# Fitting a nanobody to a patch of aromatics and charges

How can a binder cover exposed hydrophobic side chains without leaving the charges beside them short of partners? That is the problem posed by this mostly β-strand surface of UPF0248 protein CO114_00780, from unclassified Euryarchaeota.

Target sequence, possibly one domain: MPTAKEVLNKIKWSKDIKKAEIWYLHRGAPNNTIVISGNDIVSLHHSFMELEGETMIPYHRLLKIFYDGKLVWERR

Starting nanobody: QVQLVESGGGLVQAGDSLRLSCAASGRTSSILLMAWFRQAPGKEREFVAAISLVTGLTYYADSVRGRFTISKDNAKNTVNLRMNSLKSEDTAIYYCAAVELKNYSGGYSPEGYDYWGQGTQVTVSS

Here is the predicted structure of the unmutated complex.
């Protein structure tokens, strides 16, 4: 099963990152979850994704990735 | 605990435009996605369009892409469907649907939605 990082890189380099929705863990948010568009990703680093405003989200905090409305990765 | 009310349906001629609205009320803060489905006589309910209330991303069935536009009004928890270049095959009952973030597993199937409106009839005559 591919990792979240591998899935995000494949979407970025082989598909259309703007069609991605990424769910990540955030205590205090409704259902402890924040949902962002792939368009919010500034860059993908070795161990984290960088968002606007210097926000760094480690890949291990990711919960689900949807591409074009279909689930393509989910944390076990 | 969430109510959806569609409006804007009616009888139009082929080539015309029509605008549908869906207002959400009740406990709407957990709604991730709102969508339009349609059902023609003798057919299964099929996906038309959806919009994420969180990200603004939009999704369209291939049969309506380029002709229909879904948009949202965040202040009113309302989504709109502008339907241009209507064809007789667009004749159907149009349903508004919504799904909470915790239940979302993908937006193209009717089974993926928690709440439904009663529908509004759109009839396109030739």

Numbering is sequential along each chain, not by an antibody scheme. The nanobody's CDR1 and CDR3 loops meet target W23, CDR2 faces target E21 and V35, and CDR3 also reaches target F66 and the D68–G69 turn.

All structures and effects on binding here are computed, not measured. Mutations are always in the nanobody, and each mutant is compared with its parent, the best design so far.

## S52P+T55H+K102P

What do two prolines and a histidine do? Predicted binding is greatly reduced. In the parent's CDR2, S52 and T55 both hydrogen-bond to target E21, while K102 in CDR3 only grazes target N31. The mutant has no reliable pose. Proline cannot donate a hydrogen bond and restricts the backbone, and either effect could contribute.

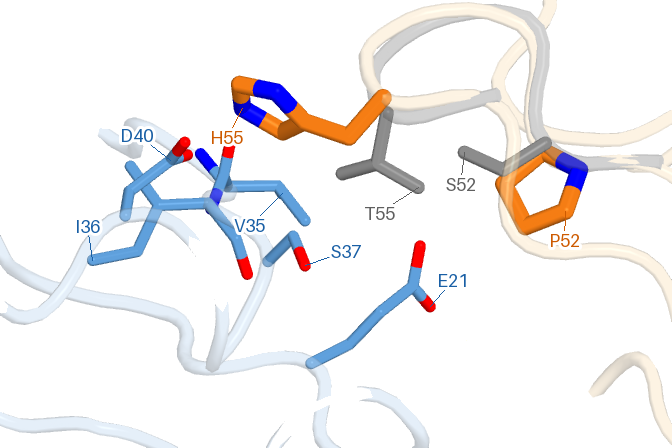
T55H and S52P, overlaid on the parent pose near target E21 and V35, with old side chains gray, new ones orange and target residues blue. Each close-up shows one of several predicted models, with close polar atoms joined by dashes; a bond that most other predictions lack is treated as absent in the text.

## L57F+Y59L

Can CDR2's aromatic ring move from one position to another? The calculation strongly disfavors this. The parent's L57 rests against target E21, and Y59 covers target D68 and G69. No dependable model emerges, though leucine may be too small to cover that turn.

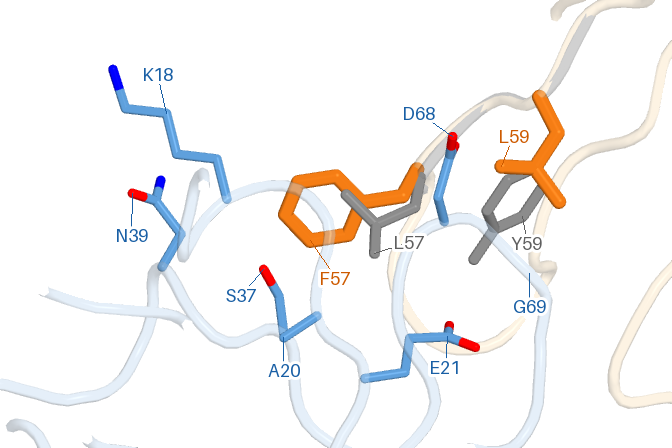
L57F and Y59L on the parent pose, near target E21, D68 and G69.

## T55A+Y104W

What if CDR2 loses bulk while CDR3 gains it? The mutant comes out far behind in the prediction, with its placement uncertain. Alanine lacks the hydroxyl that T55 offers target E21 and has less surface for target V35, I36 and S37. Tryptophan replaces the ring lying on target W23 and F66, and the two effects cannot be separated.

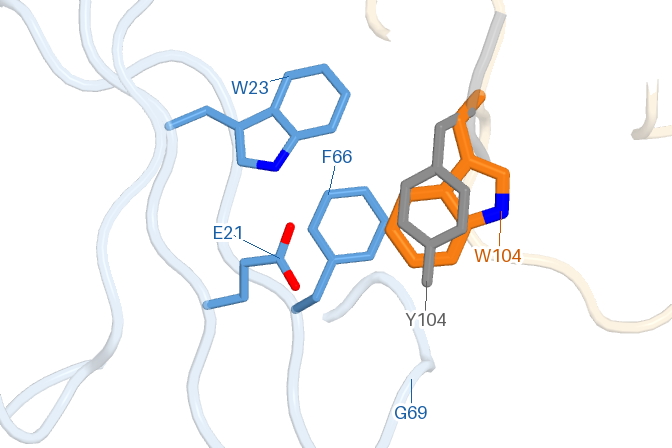
Y104W with target E21, W23, F66 and G69.

## L101S+Y104W+S105F

How does redistributing bulk within CDR3 fare? It is predicted to bind much worse, and no convincing pose is found. Besides changing the ring at 104, it enlarges S105, which only brushes target F66 and L71. Serine also removes the leucine lying against target W23 and T33, plausibly costing hydrophobic burial.

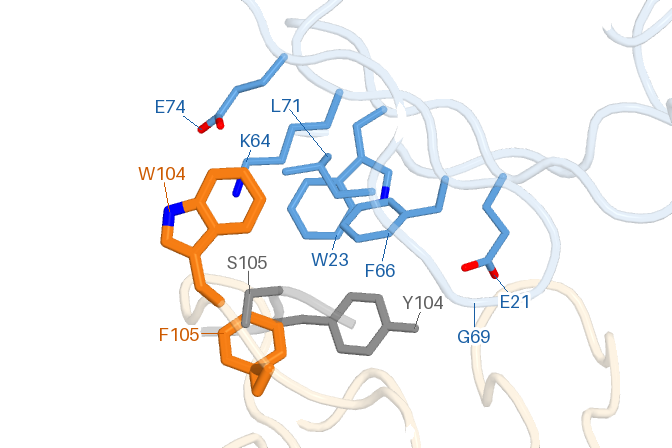
Y104W and S105F overlaid on the parent pose near target W23, F66 and L71.

## Y59K+Y108R

Can positive charges replace two tyrosines? This mutant is far inferior by the score. Both parent rings flank the target's turn, where Y108 hydrogen-bonds to the D68 backbone and leans on K70. The new contacts cannot be modelled reliably, but nearby acids evidently do not guarantee that cations help.

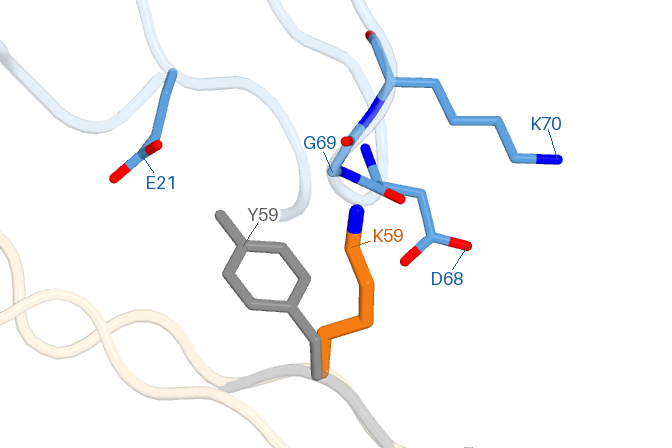
Y59K on the parent pose beside target E21, D68 and G69.

## L32Y+Y59R+Y108F

What follows from changing all three CDRs? Predicted binding is reduced. In CDR1, Y32 keeps leucine's contact with target W23, adds V35 and hydrogen-bonds to E21. R59 leaves the turn to form a salt bridge with target E21. F108 gives up target D68 and K70 for G69. The new polar bonds may not repay desolvation and the contacts lost at the turn.

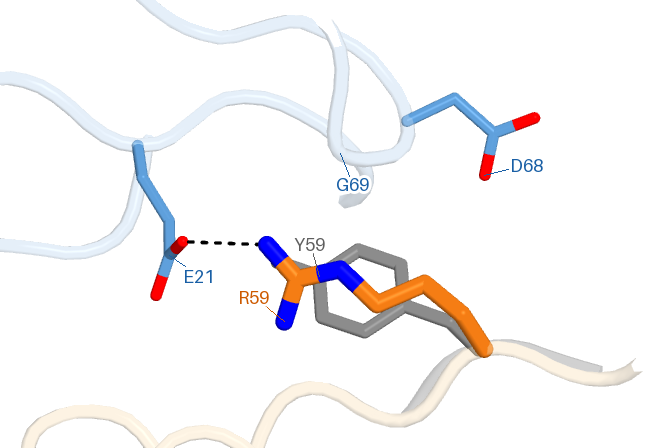
Y59R with target E21, D68 and G69.

## Y59W+G107N+Y108L

How about a larger ring, an amide and a leucine? The prediction puts this mutant behind, without a trustworthy pose. All three parent residues meet the target's turn, G107 through a backbone-to-backbone hydrogen bond with G69. Such a close approach may leave little room for asparagine.

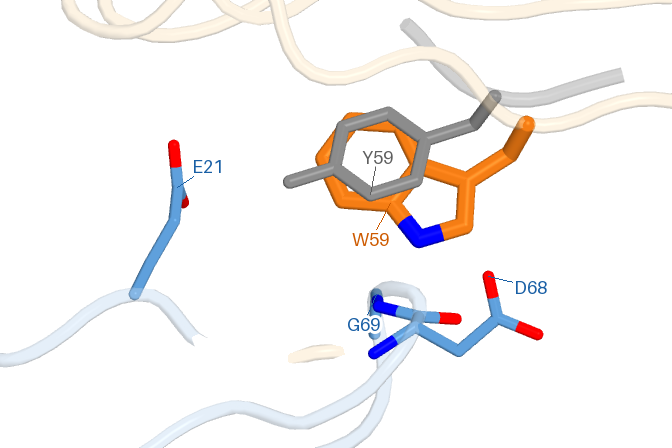
Y59W near target E21, D68 and G69.

## V54I+Y104M+S105I

What do three aliphatic replacements achieve? The mutant is heavily disfavored by the calculation, and its binding mode is unresolved. Isoleucine enlarges both V54, on target V35, and the peripheral S105. Flexible methionine may cover target W23 and F66 less well than a flat ring does.

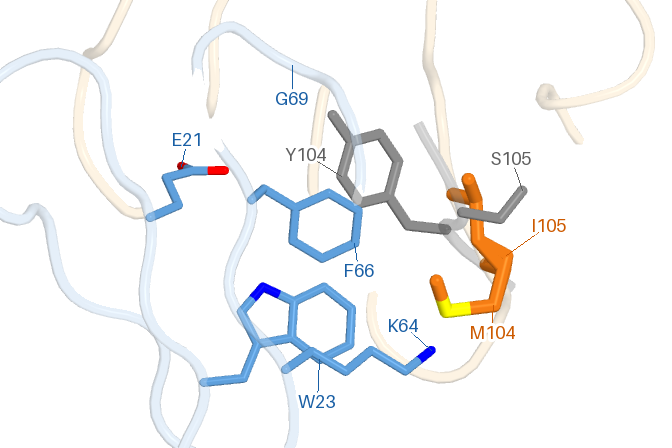
Y104M and S105I placed on the parent pose near target W23, K64 and F66.

## Y104R+G106T

Can CDR3 take an arginine and a threonine? This mutant is predicted to bind worse. Arginine can stack on aromatics such as Y104's partners, target W23 and F66, but burying its charge is costly. Threonine could stiffen the loop where G106 skims target F66 and G69. With no firm pose, both explanations remain conjecture.

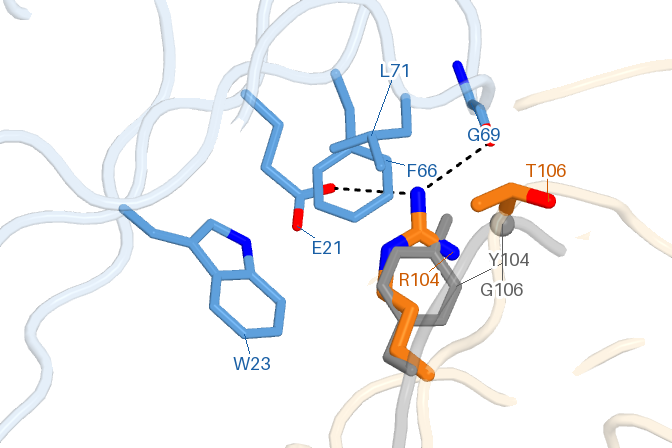
Y104R and G106T with target W23, F66 and G69.

## S52N+Y108R

What happens with an amide in CDR2 and a cation in CDR3? The result is inferior by the score. N52 retains serine's hydrogen bond to target E21. R108 keeps tyrosine's contacts and adds a salt bridge to target D68. However, V54 loses target V35, T55 stops packing against target E21, and nanobody R65 approaches target K19. Lost packing and charge repulsion may outweigh the salt bridge.

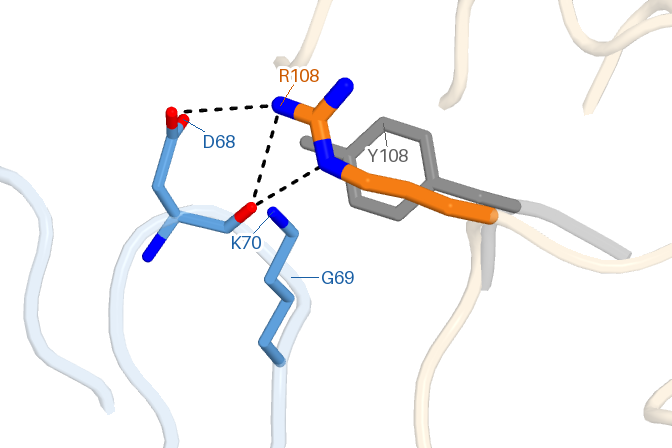
Y108R beside target D68, G69 and K70.

## V54I+S105Q

How do two modest enlargements fare? Predicted binding is improved, and this mutant becomes the parent. I54 sits on target V35 as valine did, perhaps burying more surface. Q105 brushes target K64 as well as F66 and L71. The contacts change too little to say which mutation is responsible.

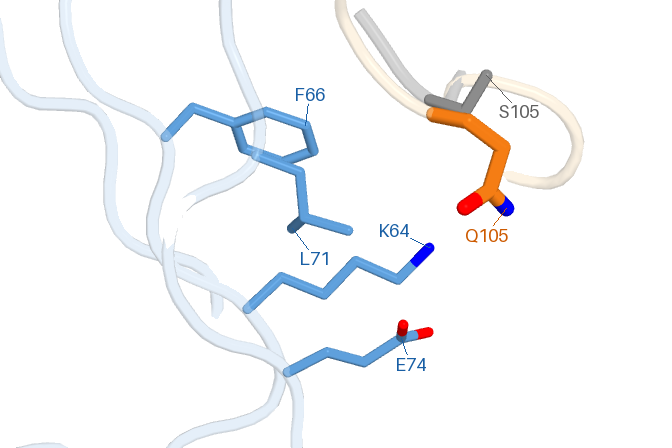
S105Q with target K64, F66 and L71.

## Q105Y+G107H

Can CDR3 accommodate two more rings? The mutant falls far behind in the prediction and cannot be placed with confidence. Q105 makes only glancing contacts, but G107 pairs with the backbone of target G69, an arrangement histidine might crowd.

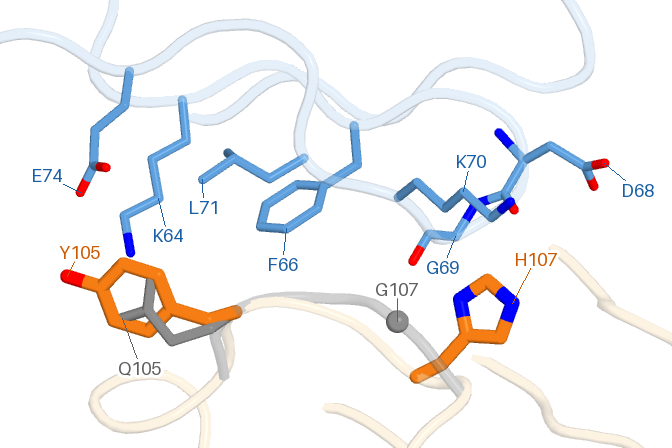
G107H and Q105Y on the parent pose near target F66, G69 and L71.

## S52N+Y104W+Y108F

What happens when these familiar mutations are combined? The calculation strongly favors this mutant, which becomes the parent. N52 preserves the hydrogen bond to target E21, while T55 lets go of E21 and L57 gains target S37. In the outgoing parent, Y104 lies on target W23 and F66 and hydrogen-bonds to the G69 backbone. W104 instead covers F66 and G69. F108 also settles on G69, abandoning D68 and K70.

Rings lying closely over a glycine, which has no side chain in the way, may explain the gain despite fewer hydrogen bonds. Each mutation has also appeared in a disfavored mutant, so context matters and none earns the credit alone.

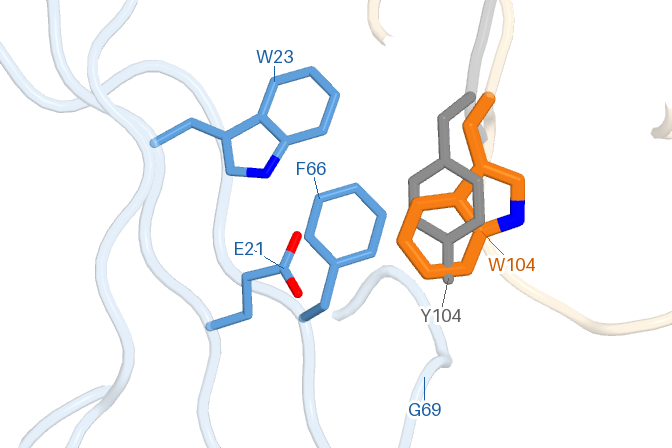
Y104W with target E21, W23, F66 and G69.

## L101E+Q105D

What do two acids do in CDR3? Predicted binding drops sharply, and the pose is uncertain. Aspartate might suit target K64, which Q105 grazes, but glutamate replaces the leucine on target W23, where a charge probably fits poorly.

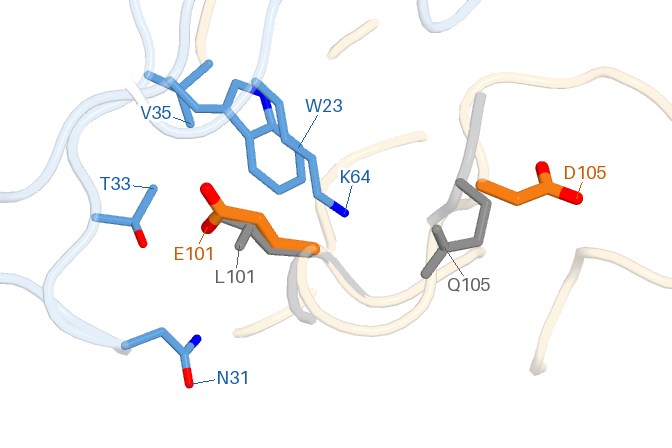
Q105D and L101E overlaid on the parent pose near target W23 and K64.

## L57S+L101Y+G106L

What if two leucines go and another is added? The mutant is much inferior by the score, with no credible pose. Serine shortens L57, which rests on target E21 and S37. Tyrosine at 101 and leucine at 106 may overfill the spaces beside target W23 and F66, respectively.

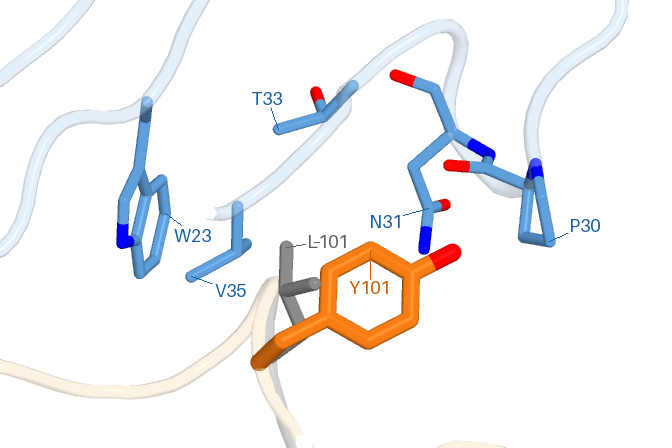
L101Y on the parent pose near target W23, T33 and V35.

## Q105R+G106M

How do two long side chains fare in CDR3? They are predicted to bind much worse, and their contacts remain unresolved. Both parent residues only skim target F66 and L71. Arginine could repel target K64, and methionine could disturb a bend that relies on glycine.

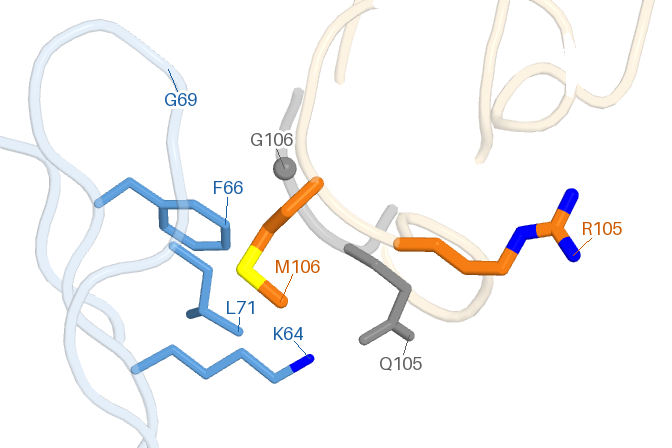
G106M and Q105R placed on the parent pose near target K64, F66 and L71.

## What this target wants

The best design carries S52N+V54I+Y104W+S105Q+Y108F. It has a confidently modelled interface and is predicted to bind much better than the starting nanobody.

Final sequence: QVQLVESGGGLVQAGDSLRLSCAASGRTSSILLMAWFRQAPGKEREFVAAINLITGLTYYADSVRGRFTISKDNAKNTVNLRMNSLKSEDTAIYYCAAVELKNWQGGFSPEGYDYWGQGTQVTVSS

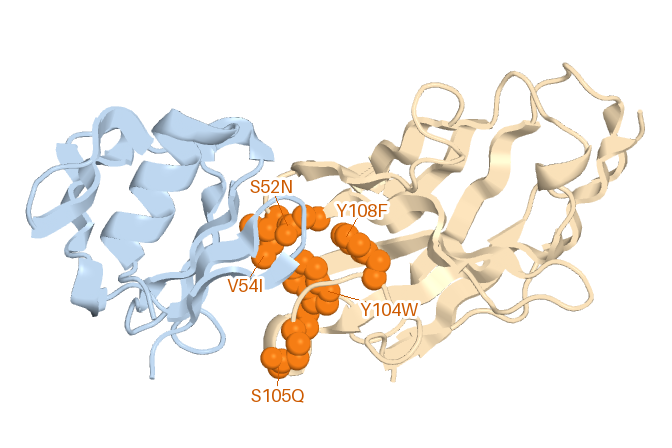
The final complex, with the target pale blue, the nanobody pale orange and mutated side chains as orange spheres.

The predictions favor compact hydrophobic cover with a few well-placed hydrogen bonds. In CDR2, that means a neutral donor, N52, for target E21, with I54, T55 and L57 packed along the V35–S37 strand. Nanobody L32 and L101 supply aliphatic contact with target W23. Aromatic Y59, W104 and F108 surround target G69, with W104 also covering F66, while G107 provides the backbone hydrogen bond. Neutral, polar Q105 is accommodated at the edge.

The predictions disfavor mutants that add charges, even when salt bridges form, as well as those that replace Y59, L101, G106 or G107, or remove the ring at 104. Because every mutant combines mutations, these preferences apply most securely to the combinations tried.